Side-chain swaps in a nanobody against a Rothia HAD family phosphatase

The starting design was a 123-residue nanobody, modelled with all three CDR loops against a largely helical surface of its target, a HAD family phosphatase from Rothia. All structures and binding effects described here were computed, and none was measured experimentally.

Target sequence: MFDLHSAPAGFTPACAVFDCDGVLLDSETLWCEIQAEMFKHYRVPLTPELEASLVGISADDLATRLADLTPLAADFDGSPEAFRDSVYTTIATAEFDIIDRGVTAIEGALAVVKLLSAKIPVAVASNSGSALLTKKLTHFGYTPYLSTWVSSHDVRSGKPAPDIYREAVRRLGFTPEQALTVEDSVVGLAAATGAGTRCLVYQSEPDAATPAPLLTAGIGRFNSFTDPALLAQLDAWVGHLPDRECPAT

Starting nanobody sequence: QLQLQESGPGLVKPSETLSLTCTVSGGSISDRKYFWGWIRQPPGKGLEWIGHIYFLGFTDYNPSLENRVTISVDTSKNQFSLKLSSVTAADTAVYYCARHVEGYRDELYFDYRGQGTLVTVSS

Co-folded model of the target and the binder:
């Protein structure tokens, strides 16, 4: 299913910016499992309300939250900052470990990135830290098709703040209104639309629990990167443009 | 102001291990945002990326060198190091340490670099 429900008249993207986790990589389940393991390890109860607040959270922000909540902080021999750094180290180590073991590329996502990158500049914007984001994109073969990728470490505020999408579009040399963005999360959608970009929402299996903004906001939504209607729309937007041999930096 | 300074022997015999240390001052090697890298320039040639390290110990190496290279970090000394084993005359170069700027596909993209140190491989 592909539904382009409120694109501005005459919109044609000059560039594209993708989210990483949940859009390019099937990693959200494993990230949620890491979060649950960290809450168990640090002896912090994971309530449904707290769990819902963790969607799209960075490792930096998760480390801060766990360090503030854990009873283990009282047993640490060092400063509160050193303790928070130790929690970050534990989380980041777990994130790096899963790249090889259970993260997979989302079906058809690389093909769409290749298709667009042949015609317009393409970037990634992610709440992942710089090191992890680079490793993920390199490992799964995305980096040859990307002009740049922007992490939460490159901006003052990660998603839901618009900064990360504004920075990505700035690096590509365009205005936000010229950019197609692709997101799968409430925090990411808020960042992309708050920046002024034209956001398509990806949700592979929407259900009754899917947050309403993911069904109704942005310029449209789709549930598969292999959907012929999506591919036809992308071709309508960029297919007439001359080929680009390699994304520019 | 951030500064990077290479140190180590300038002469290494063939088949031995080249060993260099980069001391970082005016900033922290534990900055979550950056990788710390080694690059080199053989005489009359362009820059070649050797590899880089994240302060947590995660490394990534040039595939052409990966079986001979080890990069390590000592956060207590704010230093990182290079070991290149089984050197030959082809490893003669000016070696630089650098702070890598992530987010670009060019492995030679960095915002700070040391002054460089010449290492000669010779009998």
């Amino acid at each position: 299913m592909f539904d382009l429900h409120s694109a501005p008249a005459g919109f044609t993207p000059a560039c594209a910016v993708f989210d990483c986790d949940g859009v390019l990589l099937d990693s959200e389940t494993l990230w949620c499992e890491i979060q649950a393991e960290m809450f168990k390890h640090y002896r912090v109860p994971l309530t449904p309300e707290l769990e819902a607040s963790l969607v799209g959270i960075s490792a930096d922000d998760l480390a801060t939250r766990l360090a503030d909540l854990t009873p283990l902080a009282a047993d640490f021999d060092g400063s509160p900052e050193a303790f928070r750094d130790s929690v970050y180290t534990t989380i980041a180590t777990a994130e790096f470990d899963i790249i090889d073991r259970g993260v997979t590329a989302i079906e058809g996502a690389l093909a769409v990135v290749k298709l667009l990158s042949a015609k317009i500049p393409v970037a990634v914007a992610s709440n992942s830290g710089s090191a992890l984001l680079t490793k993920k994109l390199t490992h799964f073969g995305y980096t040859p098709y990307l002009s740049t990728w922007v992490s939460s470490h490159d901006v003052r505020s990660g998603k839901p703040a618009p900064d990360i999408y504004r920075e990505a579009v700035r690096r590509l040399g365009f205005t936000p209104e010229q950019a197609l963005t692709v997101e799968d999360s409430v925090v990411g959608l808020a960042a992309a639309t708050g920046a002024g970009t034209r956001c398509l929402v990806y949700q592979s299996e929407p259900d009754a629990a899917t947050p309403a903004p993911l069904l109704t906001a942005g310029i449209g939504r789709f549930n598969s990167f292999t959907d012929p209607a999506l591919l036809a729309q992308l071709d309508a937007w960029v297919g007439h443009l001359p080929d680009r041999e390699c994304p520019a930096t | 102001q951030l500064q990077l300074q290479e140190s180590g022997p300038g002469l290494v015999k063939p088949s031995e291990t080249l060993s260099l240390t980069c001391t970082v001052s005016g900033g922290s090697i534990s900055d979550r945002k950056y990788f710390w890298g080694w690059i080199r320039q053989p005489p009359g040639k362009g820059l070649e990326w050797i590899g880089h390290i994240y302060f947590l110990g995660f490394t990534d190496y040039n595939p052409s060198l990966e079986n001979r290279v080890t990069i390590s970090v000592d956060t207590s000394k704010n230093q990182f190091s290079l070991k290149l084993s089984s050197v030959t005359a082809a490893d003669t170069a000016v070696y630089y340490c650098a702070r890598h700027v992530e987010g670009y596909r060019d492995e030679l993209y960095f915002d700070y670099r040391g002054q460089g140190t010449l290492v000669t491989v010779s009998s």

Numbering is sequential along each chain. In CDR1, Arg32 formed salt bridges with target Asp60 and Asp85. In CDR2, Tyr54, Leu56 and Phe58 lay along the target helix bearing Tyr88, Thr89 and Phe96. In CDR3, the backbone of Gly103 hydrogen-bonded to target Thr148 and to the strand backbone at target Trp149.

The first step, p.Phe35Leu + p.Phe58Asn + p.Gly103Ala + p.Tyr104Phe, was predicted to make the nanobody bind far worse. The original residues had met target Ala131, Phe96, Thr148, Trp149 and Arg171. The variant could not be placed reliably, so no single swap could be blamed, and the starting design remained the current lead.

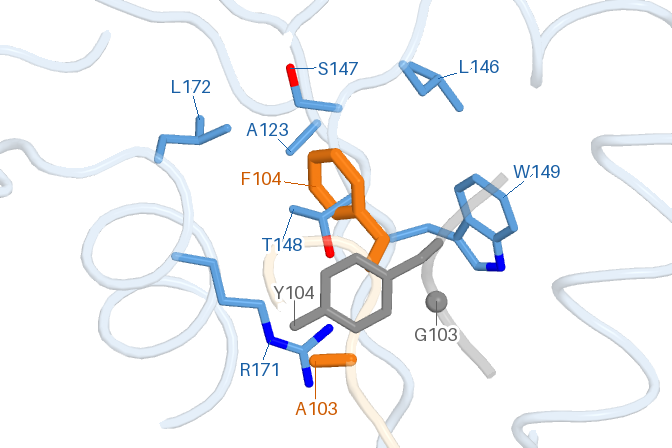
Swaps p.Tyr104Phe + p.Gly103Ala overlaid on the earlier pose, with old side chains gray, new ones orange and target residues, including Thr148, Trp149 and Arg171, blue. Throughout, dashed lines are the polar contacts of just the one model drawn; the text counts only contacts that most of the models share.

In modelled binding, p.Arg32Val + p.Gly103Tyr was far inferior to the current lead. No dependable pose emerged. Valine cannot reproduce arginine's salt bridges, and tyrosine may have crowded the backbone pairing with target Trp149.

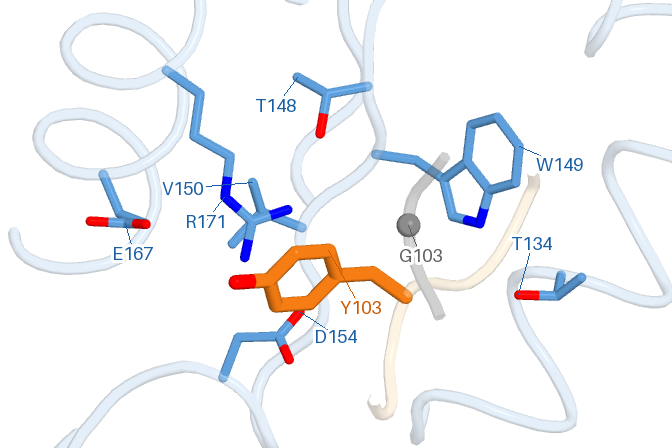
Swap p.Gly103Tyr overlaid on the earlier pose, near target Thr148 and Trp149.

With p.Arg32Pro + p.Glu102Asp, expected affinity was much lower, and the binding position was uncertain. Proline removed the charge facing the target aspartates, while the shorter Asp102 may have been unable to keep the hydrogen bond to target Thr134.

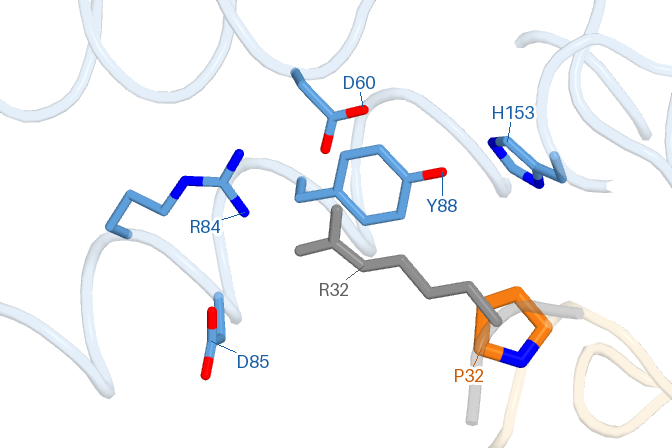
Swap p.Arg32Pro beside target Asp60, Asp85 and Tyr88.

The pair p.Arg32Lys + p.Leu56Thr made predicted binding far worse, leaving no trustworthy pose. Lysine kept the charge but lacks arginine's reach and forked hydrogen-bonding group. Threonine also added polarity where leucine had rested against target Thr89, so either could have mattered.

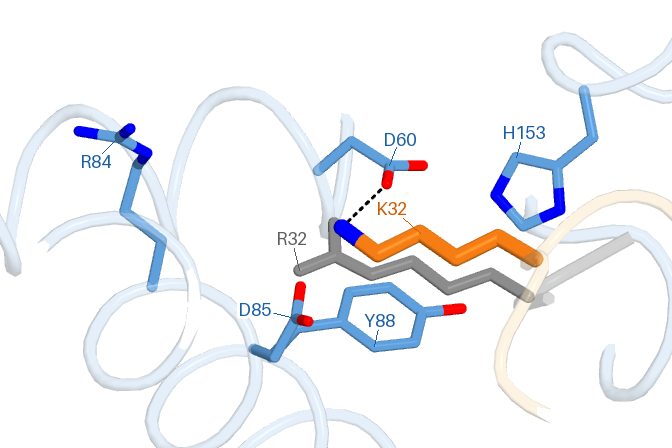
Swap p.Arg32Lys beside target Asp60, Arg84 and Asp85.

The variant p.Arg32Glu + p.Tyr54Pro fell far below the current lead in computed binding, and its placement was unresolved. Glutamate would likely repel the target aspartates. Proline removed a side chain that had hydrogen-bonded to target Tyr88 and touched target Phe96 and Ala131.

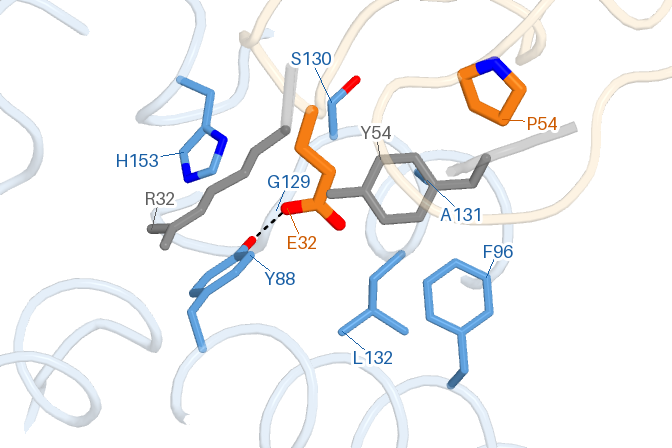
Swaps p.Arg32Glu + p.Tyr54Pro with target Tyr88, Phe96 and Ala131.

Once p.Lys33Tyr + p.Tyr104Arg was introduced, predicted affinity dropped sharply. Lys33 had only grazed the target, whereas Tyr104 had lain against target Thr148 and Arg171. Repulsion between the arginines was plausible, although there was no reliable pose to show it.

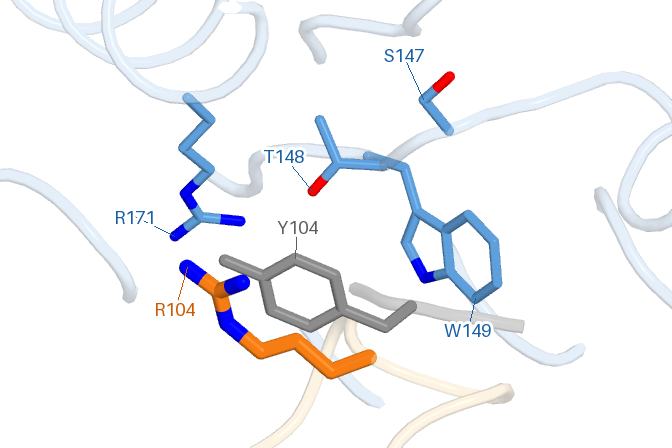
Swap p.Tyr104Arg near target Thr148 and Arg171.

The swaps p.Gly103Phe + p.Tyr104Asn were predicted to weaken binding greatly. New contacts could not be established, but bulk at position 103 may have obstructed the target strand, and asparagine offered no ring to target Thr148 and Arg171.

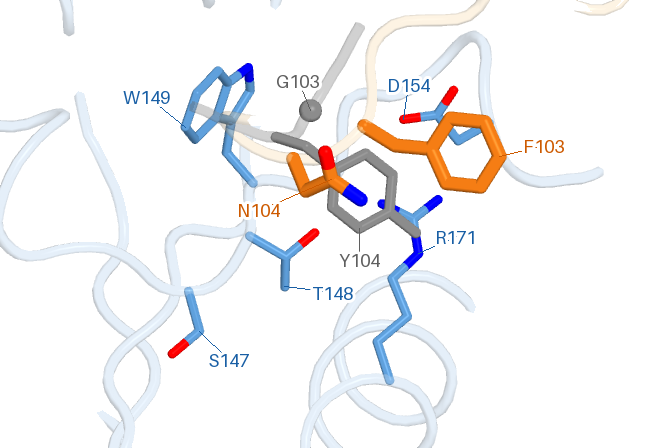
Swaps p.Gly103Phe + p.Tyr104Asn near target Thr148, Trp149 and Arg171.

In modelled binding, p.Phe58Tyr + p.Arg105Pro was superior and became the current lead. Tyr58 retained the contact with target Phe96. Pro105 gave up a hydrogen bond to the backbone of target Leu146, stayed against target Trp149 and added target Ala248. Proline sits well on aromatic rings and may have stiffened CDR3, but neither swap was tested alone.

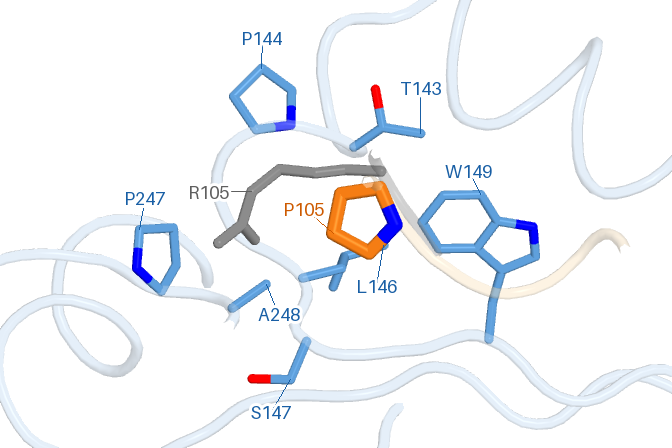
Swap p.Arg105Pro among target Leu146, Trp149 and Ala248.

With p.Arg32Tyr + p.Leu56Trp + p.Tyr58Ile + p.Gly103Phe, expected affinity was far lower, and no convincing complex formed. Loss of the salt bridges, loss of the ring facing target Phe96, and crowding near target Thr89 or Trp149 were all possible causes.

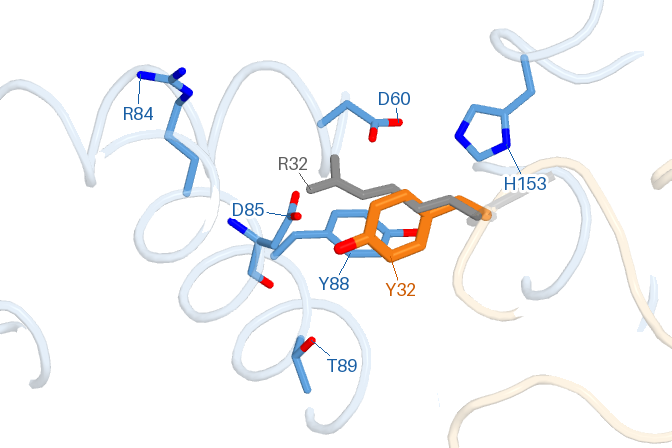
Swap p.Arg32Tyr overlaid on the earlier pose, near target Asp60, Asp85 and Tyr88.

The swap p.Asp106Asn left predicted binding about the same and was not adopted at this step. Neither residue at this CDR3 position contacted the target consistently, which probably explained why removing the charge mattered little.

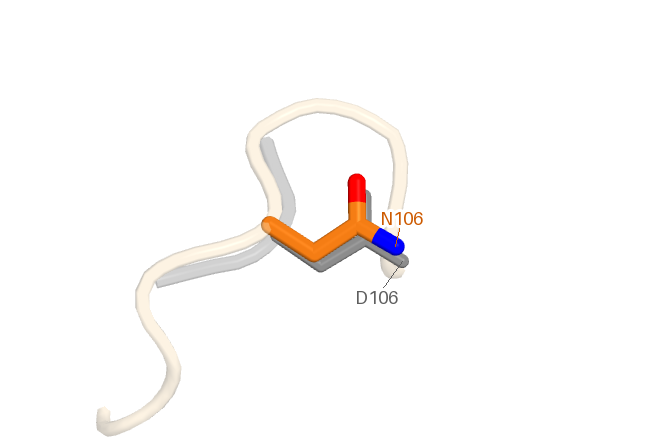
Swap p.Asp106Asn, with no target residue close enough to draw.

The set p.Leu56Val + p.Val101Pro + p.Glu102Gly + p.Asp106Asn surpassed the current lead in computed binding and replaced it. Val56 kept target Thr89 but not Ala92. Pro101 and Gly102 only brushed target Ser130, and the hydrogen bonds to target Thr134 and Arg171 disappeared, as did the contact with target Ala248. In exchange, Lys33 gained a backbone hydrogen bond to target Ser130, Phe35 reached target Thr134, and Phe55 met target Tyr88. This suggested that the loops had resettled, without identifying the swap responsible.

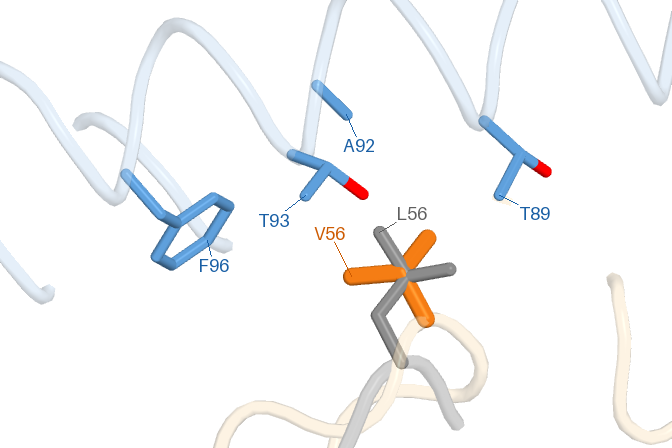
Swap p.Leu56Val facing target Thr89, Ala92 and Phe96.

Once p.Pro105Leu was in the sequence, predicted affinity was much lower. Leucine touched target Thr143 and Ala248 but lost proline's contact with target Trp149. Hydrophobicity alone therefore seemed insufficient, and proline's fit against the indole ring or its backbone restraint probably mattered.

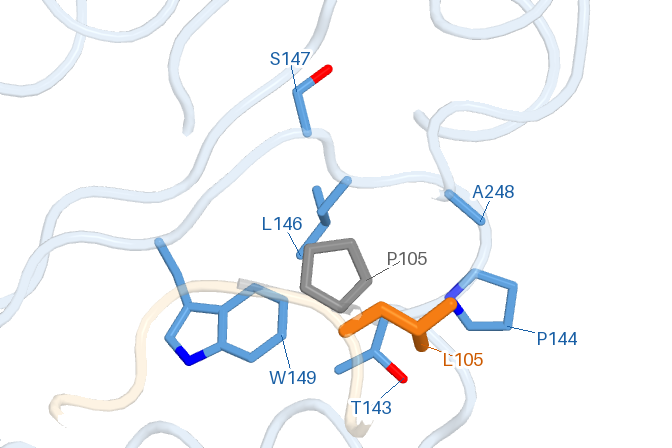
Swap p.Pro105Leu among target Thr143, Trp149 and Ala248.

Alone, p.Phe35Leu was predicted to improve binding and was carried forward. This CDR1 residue kept its contact with target Ala131 and lost that with target Thr134. The contacts did not explain the gain, although a smaller side chain may have fitted the helix more comfortably.

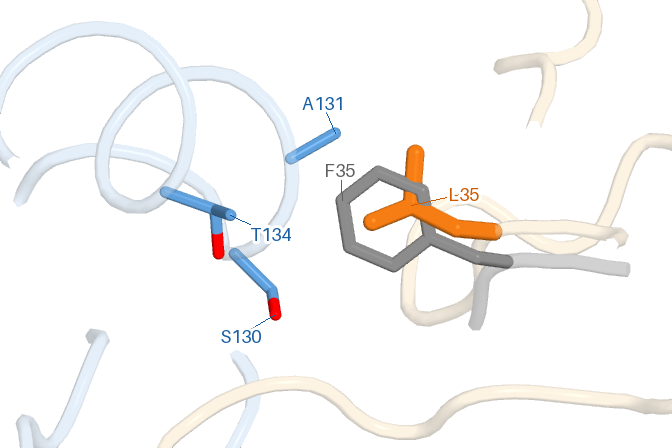
Swap p.Phe35Leu beside target Ser130, Ala131 and Thr134.

In modelled binding, p.Phe55Tyr + p.Val56Tyr + p.Tyr104Ala + p.Pro105His was far inferior to the current lead, with no settled pose. Val56 had by then nestled among target Thr89, Ala92 and Phe96, where tyrosine may have been too large. The other swaps altered the rings facing target Tyr88, Thr148 and Trp149.

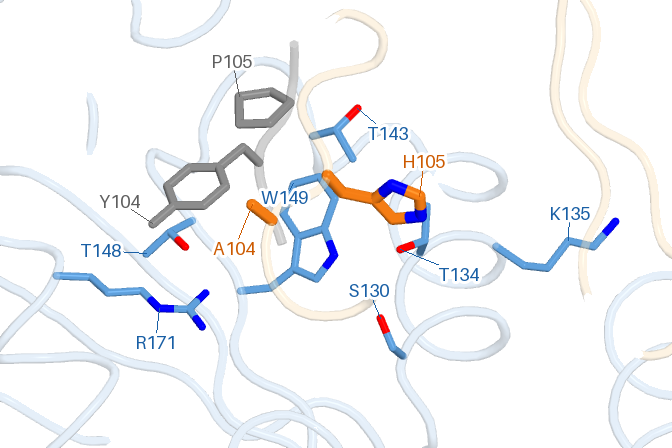
Swaps p.Pro105His + p.Tyr104Ala overlaid on the earlier pose, near target Thr143, Thr148 and Trp149.

With p.Leu35Phe + p.Glu107Tyr, expected affinity fell steeply. Phe35 regained target Thr134, and Tyr107 skimmed target Thr138, whereas glutamate had made no lasting contact. Undoing the favorable leucine probably contributed, but the share due to Tyr107 was unknown.

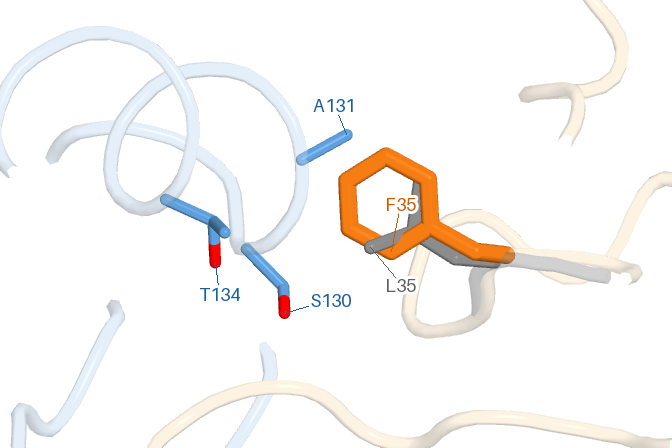
Swap p.Leu35Phe beside target Ser130, Ala131 and Thr134.

The combination p.Tyr58Phe + p.Pro101Leu + p.Gly103Ala + p.Pro105Ala made predicted binding far worse and the pose indeterminate. Tyr58 had touched target Phe96 and Lys135, while the CDR3 residues had supplied backbone hydrogen bonds to target Ser130, Thr148 and Trp149. Replacing both prolines and the glycine may have changed the loop shape those bonds required.

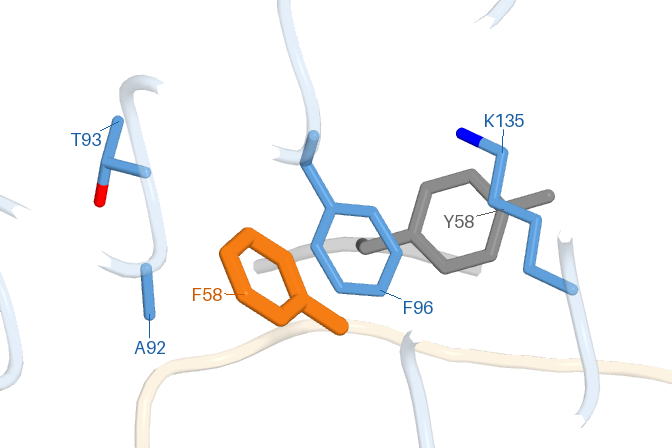
Swap p.Tyr58Phe near target Phe96 and Lys135.

The variant p.Val56Asn + p.Tyr104Leu was inferior to the current lead in computed binding. Close fits against the target's Phe96 helix and Thr148 became glancing contacts, suggesting that a polar amide and a nonaromatic side chain suited these surfaces less well. Tyr54 and Phe55 gained contacts, but CDR1 lost contacts with target His153 and Ala131.

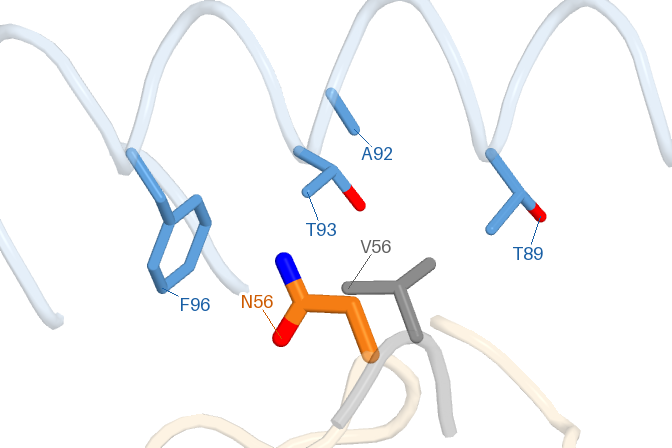
Swap p.Val56Asn facing target Thr89, Ala92, Thr93 and Phe96.

The best design overall carried p.Phe35Leu + p.Leu56Val + p.Phe58Tyr + p.Val101Pro + p.Glu102Gly + p.Arg105Pro + p.Asp106Asn. It was predicted to bind far better than the starting design, with a confidently modelled interface.

Final nanobody sequence: QLQLQESGPGLVKPSETLSLTCTVSGGSISDRKYLWGWIRQPPGKGLEWIGHIYFVGYTDYNPSLENRVTISVDTSKNQFSLKLSSVTAADTAVYYCARHPGGYPNELYFDYRGQGTLVTVSS

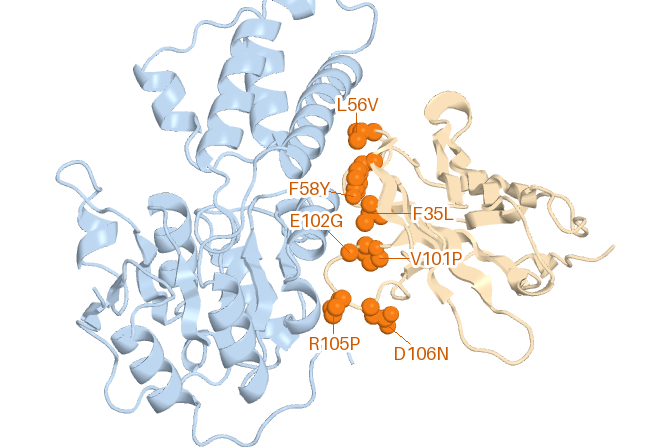
The whole final complex, with the target pale blue, the nanobody pale orange and side chains that differ from the start as orange spheres.

For this target, the predictions favored a binder with Arg32 bridging target Asp60 and Asp85, and leucine over phenylalanine at position 35 against target Ala131. In CDR2, they favored aromatic residues at 54, 55 and 58 around a compact Val56, covering target Tyr88 and Phe96. In CDR3, they favored Pro101 and Gly102 near target Ser130, Gly103 paired with the target strand, Tyr104 against target Thr148, and Pro105 against target Trp149. They disfavored leucine at 105, replacements of Arg32, Gly103 or Tyr104, and polar or large aromatic residues at 56. Only the preferences at 35 and 105 rested on single swaps, and the others were inferred from combined swaps and modelled contacts.